A glutamate stood out on one helix of the target, a phage related protein from Bartonella, offering a charged side chain amid isoleucines and a leucine. The starting design was a nanobody (VHH) modelled against this patch. All structures and binding effects described here came from computation rather than measurement.

Target sequence: MKADMDKIIREEARLIILKGLACERSETLSSAMIERLLYSYGIRRDRDFVHNELSWMEDQGAVTLKQMGSVFLRR

Starting nanobody: QVQLVESGGGLVQPGGSLRLSCAASRSVSSLLLTGWYRQAPGKERESVASHFITGRTEYADSVKGRFTISRDNAKNTVYLQMNSLKPEDTAVYYCTTFSASDDYPSWGQGTQVTVSS

Modelled complex:
């Protein structure tokens, strides 16, 4: 039950991040803006959660992470 | 805690239609997941249809093309339109909701759907 819900939260978080990036003219968001974006959907997870999801998305080729905390949509 | 009240179940002939409703005690637009599960006697509860906060939907393979989940944010209500009903659809149907701020989902008490000639 809780494990299934955690998976759903992760999947929805990834979609929210991608949609947020696609809506930006620059296709760029800071990690801080991503935390606030997820918070607005009720996903009140810590910084480690956000970093883990962003790392997973980069590994899949969906985004690019920069050292300044910027996240770029990758096509 | 979210209170859920299901309605719309009943007895229907094969090939018939029913529309289930689930009234929620708080806004459905803020819920990460709203959905329908069903349980036939002696079987495990199974997911039927899900509506996610991102707008995506998922359906069990056995109901694709026949069932449609929707919501009315103004009425805080989630619907399941069930068309082309078959005897295998006979079950108790449960509404469920999940908020990302909760530890576990909320469940309704269920509504019986019986498809029989």
């Amino acid at each position: 039950m809780k494990a299934d819900m955690d998976k759903i939260i992760r999947e929805e978080a990834r979609l929210i991040i991608l949609k947020g990036l696609a809506c930006e003219r620059s296709e760029t968001l800071s990690s801080a803006m991503i935390e606030r974006l997820l918070y607005s959907y009720g996903i009140r997870r810590d910084r480690d959660f956000v970093h883990n999801e962003l790392s997973w998305m980069e590994d899949q080729g969906a985004v690019t992470l920069k050292q300044m905390g910027s996240v770029f949509l990758r096509r | 805690q979210v209170q859920l009240v299901e309605s719309g179940g009943g007895l229907v002939q094969p090939g018939g239609s029913l529309r289930l409703s689930c009234a929620a005690s708080r806004s459905v637009s803020s819920l990460l997941l709203t959905g329908w599960y069903r349980q036939a006697p002696g079987k495990e509860r199974e997911s039927v249809a899900s509506h996610f906060i991102t707008g995506r939907t998922e359906y069990a393979d056995s109901v694709k093309g026949r069932f449609t989940i929707s919501r009315d944010n103004a009425k805080n209500t989630v619907y399941l339109q069930m068309n082309s009903l078959k005897p295998e659809d006979t079950a108790v149907y449960y509404c469920t909701t999940f908020s990302a701020s909760d530890d576990y989902p909320s469940w309704g008490q269920g509504t019986q759907v019986t498809v029989s000639s």

Numbering runs sequentially along each chain, not by an antibody scheme. That glutamate, target E12, formed hydrogen bonds with binder T54 and a salt bridge with binder R56, both in CDR2. Binder L32, F52, F98 and A100 covered a nonpolar surface made of target M5, I8, I9 and I43. Each trial altered the best design so far, called the parent sequence.

## Trial 1: T54I/F98K

T54I/F98K was predicted to destabilize the complex greatly and was discarded. In the parent sequence, binder T54 hydrogen-bonded to target E12 and K19, while F98 in CDR3 lay against target M5 and I9. The variant could not be placed reliably. Losing the threonine hydroxyl or bringing a charge onto nonpolar residues could each have been responsible.

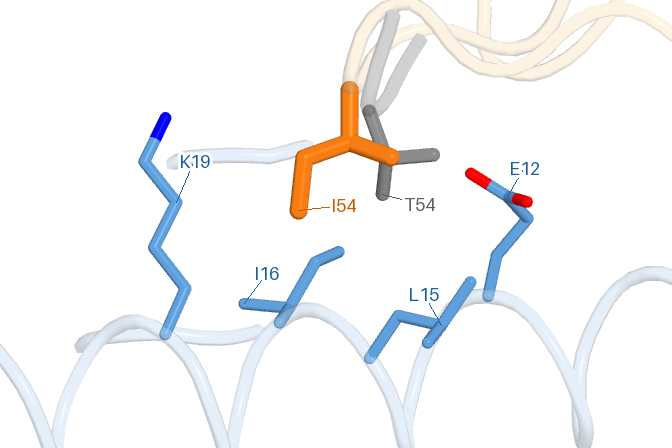
T54I beside target E12, L15, I16 and K19, with the old side chain gray, the new one orange and target residues blue. Here and below, any dashes link polar atoms that lie close in one sampled model; some don't hold up in repeat predictions, and the text doesn't count them.

## Trial 2: A100L/P105E

The predicted effect of A100L/P105E was neutral, and the parent sequence stayed. In CDR3, leucine kept alanine's contacts with target I9 and I43 and added G42, whereas glutamate only grazed target M1, where proline had rested. Gains and losses elsewhere may also have offset each other.

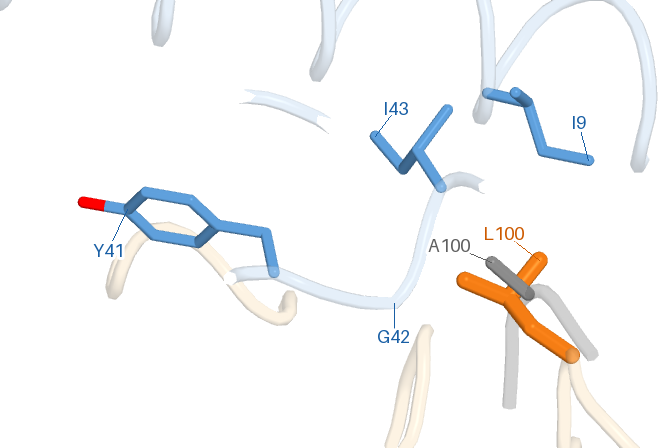
A100L with target I9, Y41, G42 and I43.

## Trial 3: F52L/P105S

F52L/P105S outperformed the parent sequence in silico and replaced it. Leucine in CDR2 met target I8 and E12 just as phenylalanine had, while serine let go of target M1. Binder S101 gained a backbone hydrogen bond with target G42. Removing proline may have let CDR3 settle differently, but neither substitution was tested alone.

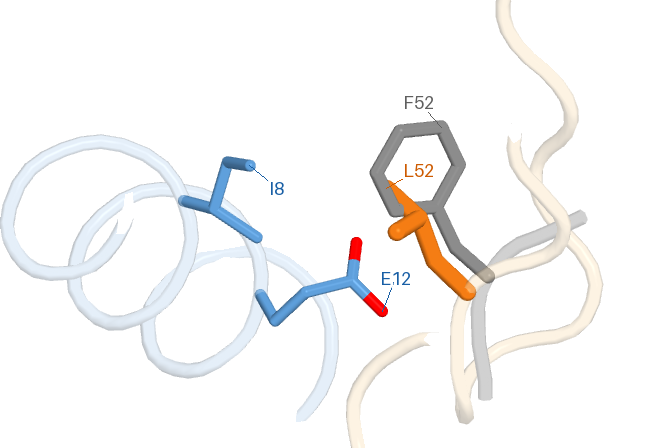
F52L with target I8 and E12.

## Trial 4: L32F/L33V

L32F/L33V had a negative predicted effect and was dropped. In CDR1, phenylalanine retained leucine's contacts with target I8, I9 and E12 and reached I43. Valine settled against target M5, which binder L33 had only brushed. These added contacts did not explain the decline.

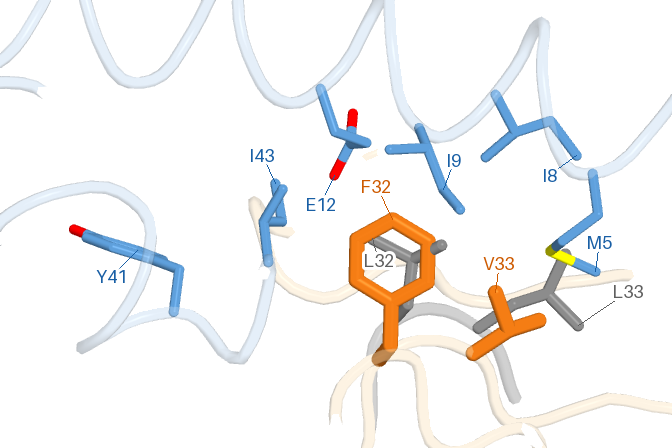
L32F/L33V with target M5, I8, I9, E12 and I43.

## Trial 5: L32D/D103Q

L32D/D103Q underperformed by a wide margin in silico and was not kept. Binder L32 had sat against target I8, I9 and E12, while D103 in CDR3 had no stable partner. No dependable binding arrangement emerged, plausibly because aspartate put a negative charge beside two isoleucines and a glutamate.

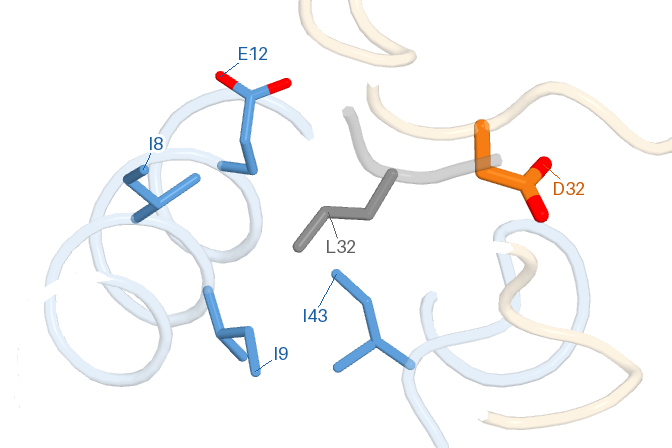
L32D laid onto the parent sequence's pose, with target I8, I9, E12 and I43.

## Trial 6: I53L/T54I

For I53L/T54I, the predicted effect was strongly negative, leaving the parent sequence in place. Both original CDR2 residues had hydrogen-bonded to target E12 through their backbones, and T54 also through its side chain. The variant's placement was uncertain. As in trial 1, isoleucine preserved threonine's branching but lacked its hydroxyl, a likely liability next to a carboxylate.

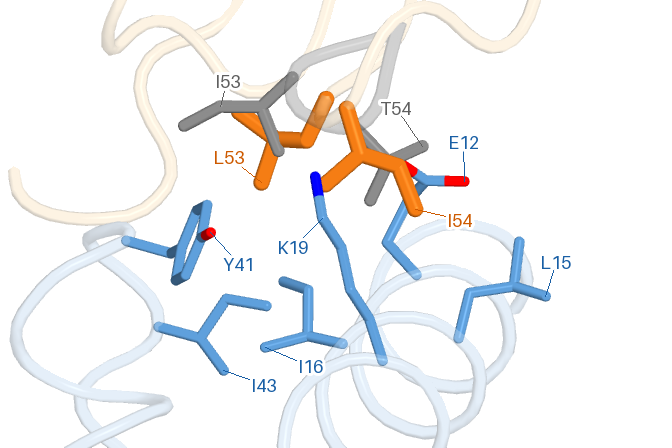
I53L/T54I with target E12, I16, K19 and Y41.

## Trial 7: L33F

L33F was predicted to destabilize the complex and was set aside. The ring pressed against target M5 and I8, which leucine had scarcely reached, and binder F98 regained target I9. The contacts gave no clear reason for the result.

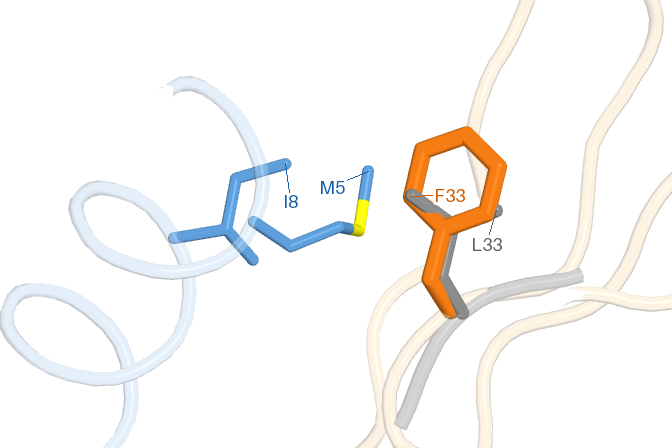
L33F with target M5 and I8.

## Trial 8: I53H/R56K

I53H/R56K heavily underperformed the parent sequence in silico and was rejected. Binder I53 had leaned on target Y41, and binder R56 had formed salt bridges with target E11 and E12. Modelling found no convincing fit for the variant. Lysine may have spanned two carboxylates less well than arginine's broad guanidinium group, or the more polar histidine may have fitted poorly.

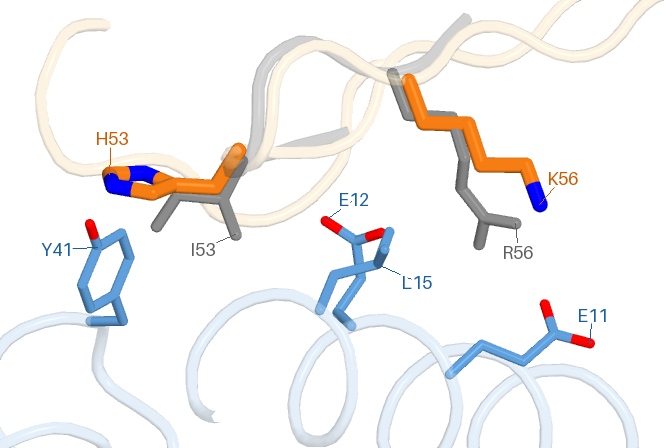
I53H/R56K laid onto the parent sequence's pose, with target E11, E12, L15 and Y41.

## Trial 9: S30T/E58F

S30T/E58F left predicted stability about the same and was not adopted. Threonine in CDR1, like serine, only skimmed the region around target Y41. Phenylalanine in CDR2 removed a negative charge near target E11 but found no lasting contact, suggesting that both positions were peripheral.

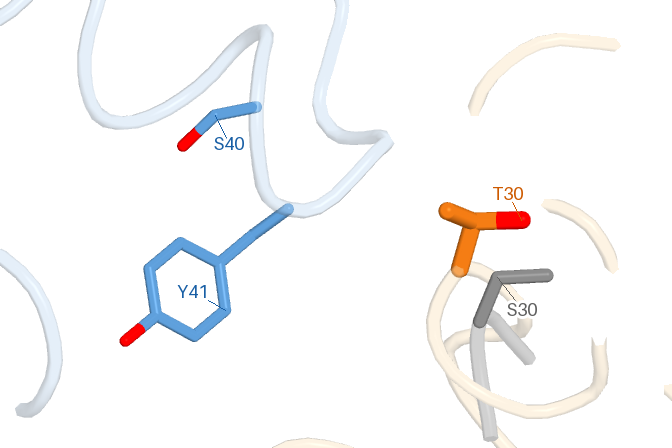
S30T with target S40 and Y41.

## Trial 10: L32F

L32F alone performed on a par with the parent sequence in silico, so leucine remained. The ring again added target I43 to the contacts with I8, I9 and E12. This patch apparently accepted either hydrophobic side chain, which implicated L33V, alone or in combination, in the decline of trial 4.

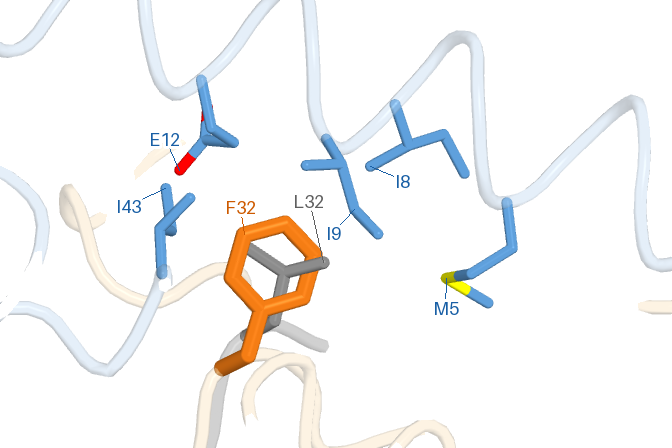
L32F with target I8, I9, E12 and I43.

## Trial 11: S101I

S101I was predicted to stabilize the complex greatly and was carried forward. Serine in CDR3 had touched target G42 and R44, with a backbone hydrogen bond to G42. Isoleucine gave up that bond but lay across target Y39, G42, I43 and R44. Binder A100 gained backbone hydrogen bonds to target R44 and R45, and binder D103 gained a salt bridge with R45. The larger nonpolar side chain seemed to seat CDR3 better along this target loop.

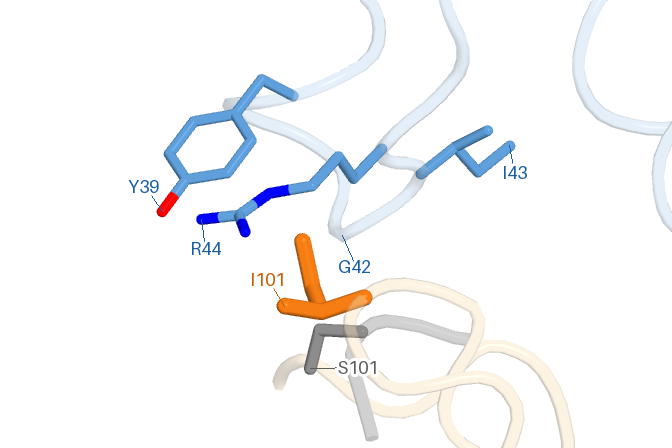
S101I with target Y39, G42, I43 and R44.

## Trial 12: L33F/E58P

The predicted effect of L33F/E58P was positive, and both substitutions joined the parent sequence. Phenylalanine extended leucine's contact with target M5 to I8, while proline removed the like charge near target E11 without making steady contact. Binder Y37, in the framework, gained a hydrogen bond to target D4, and binder T96 met target M1. Since L33F alone had underperformed earlier, the gain could have reflected E58P, the pairing or the presence of binder I101.

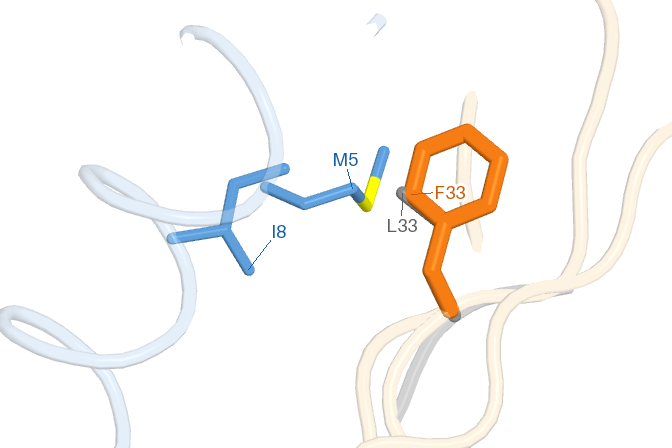
L33F with target M5 and I8.

## Trial 13: T96E/A100H

T96E/A100H had a large negative predicted effect and was discarded. In CDR3, T96 had touched target M1, and A100 had nestled against target I9 and I43 while bonding to R44 and R45. The variant yielded no trustworthy pose. Leucine had been tolerated at binder position 100 in an earlier background, so bulk alone was a doubtful explanation. Histidine's polarity or shape, or glutamate's charge, may have mattered.

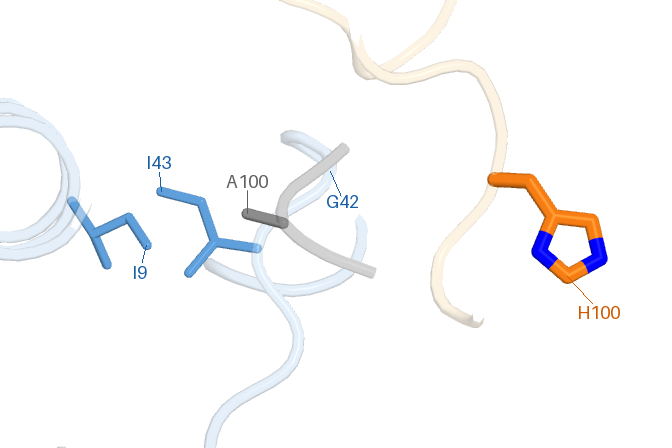
A100H laid onto the parent sequence's pose, with target I9, G42 and I43.

## Trial 14: I101N/D103Q

I101N/D103Q was predicted to destabilize the complex severely, so the parent sequence stood. Asparagine rested on target R44 but lost isoleucine's contacts with Y39 and G42. Neutral glutamine could not keep aspartate's salt bridge with target R45. Together, these losses probably loosened CDR3's hold on the loop.

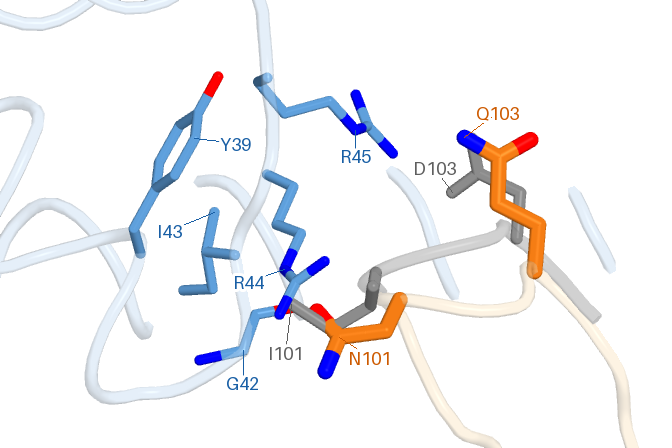
I101N/D103Q with target Y39, G42, R44 and R45.

## Trial 15: S105R

S105R underperformed in silico and was dropped. Serine had only brushed target M1, and arginine made similarly faint contact with M1 and M5. Binder I101 gained target I43, but binder T96 lost M1, hinting that the long, charged side chain disturbed the fit at the target's N-terminus.

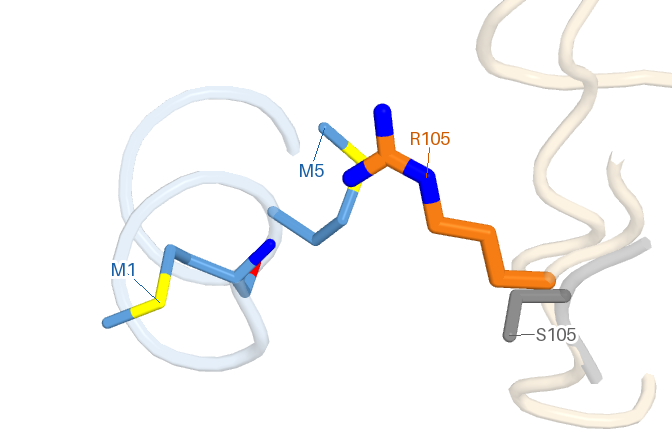
S105R with target M1 and M5.

## Trial 16: T54L/D103S

With T54L/D103S, the predicted effect was strongly negative, and neither substitution was kept. The pair removed both the hydroxyl that bonded to target E12 and the carboxylate that paired with target R45. No reliable complex was modelled, and either loss could have been the cause.

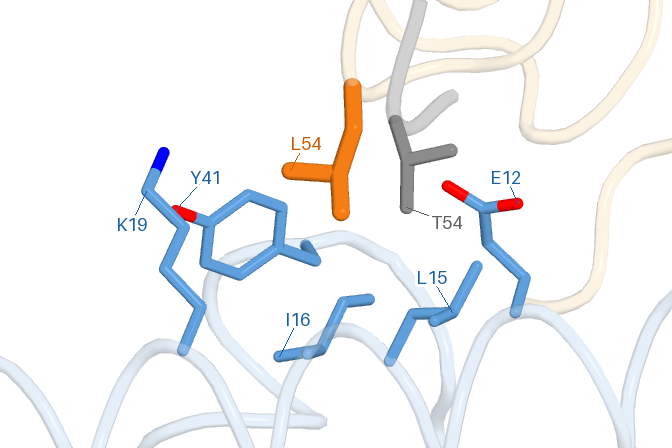
T54L with target E12, L15, I16 and K19.

## The resulting design

The best design carried L33F/F52L/E58P/S101I/P105S. It far outperformed the starting nanobody in silico, and its interface was predicted with confidence.

Final nanobody: QVQLVESGGGLVQPGGSLRLSCAASRSVSSLLFTGWYRQAPGKERESVASHLITGRTPYADSVKGRFTISRDNAKNTVYLQMNSLKPEDTAVYYCTTFSAIDDYSSWGQGTQVTVSS

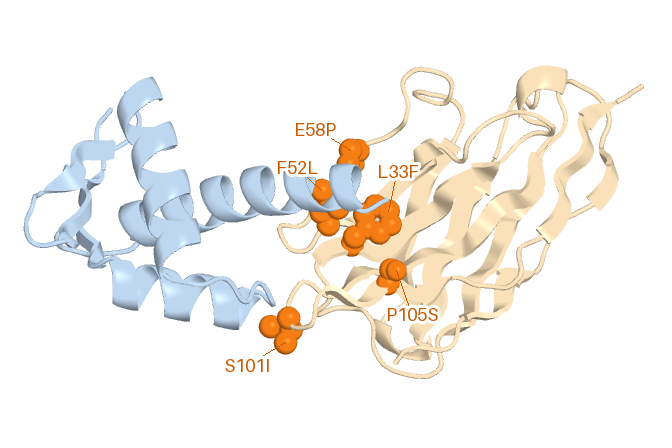
The whole final complex, with the target pale blue, the binder pale orange and side chains that differ from the start as orange spheres.

## What the predictions favored

The predictions favored a nonpolar center with polar anchors. Around target E11 and E12, they favored a hydroxyl at binder position 54 and arginine at 56, with binder I53 against target Y41. Over target I8 and I9, binder position 32 suited leucine or phenylalanine, supported by hydrophobic residues at 52 and 100. Along target Y39 to R45, the clearest single gain came from isoleucine at binder position 101, accompanied by backbone bonds from A100 and a salt bridge from D103.

The predictions argued against charge at binder positions 32, 96 and 98, histidine at 53 or 100, a polar residue at 101, and replacing T54, R56 or D103, although most of that evidence came from paired substitutions. Arginine at binder position 105 was disfavored on its own. Overall, they favored preserving the partners of target E12 and R45 while placing a nonpolar side chain against target Y39 and G42.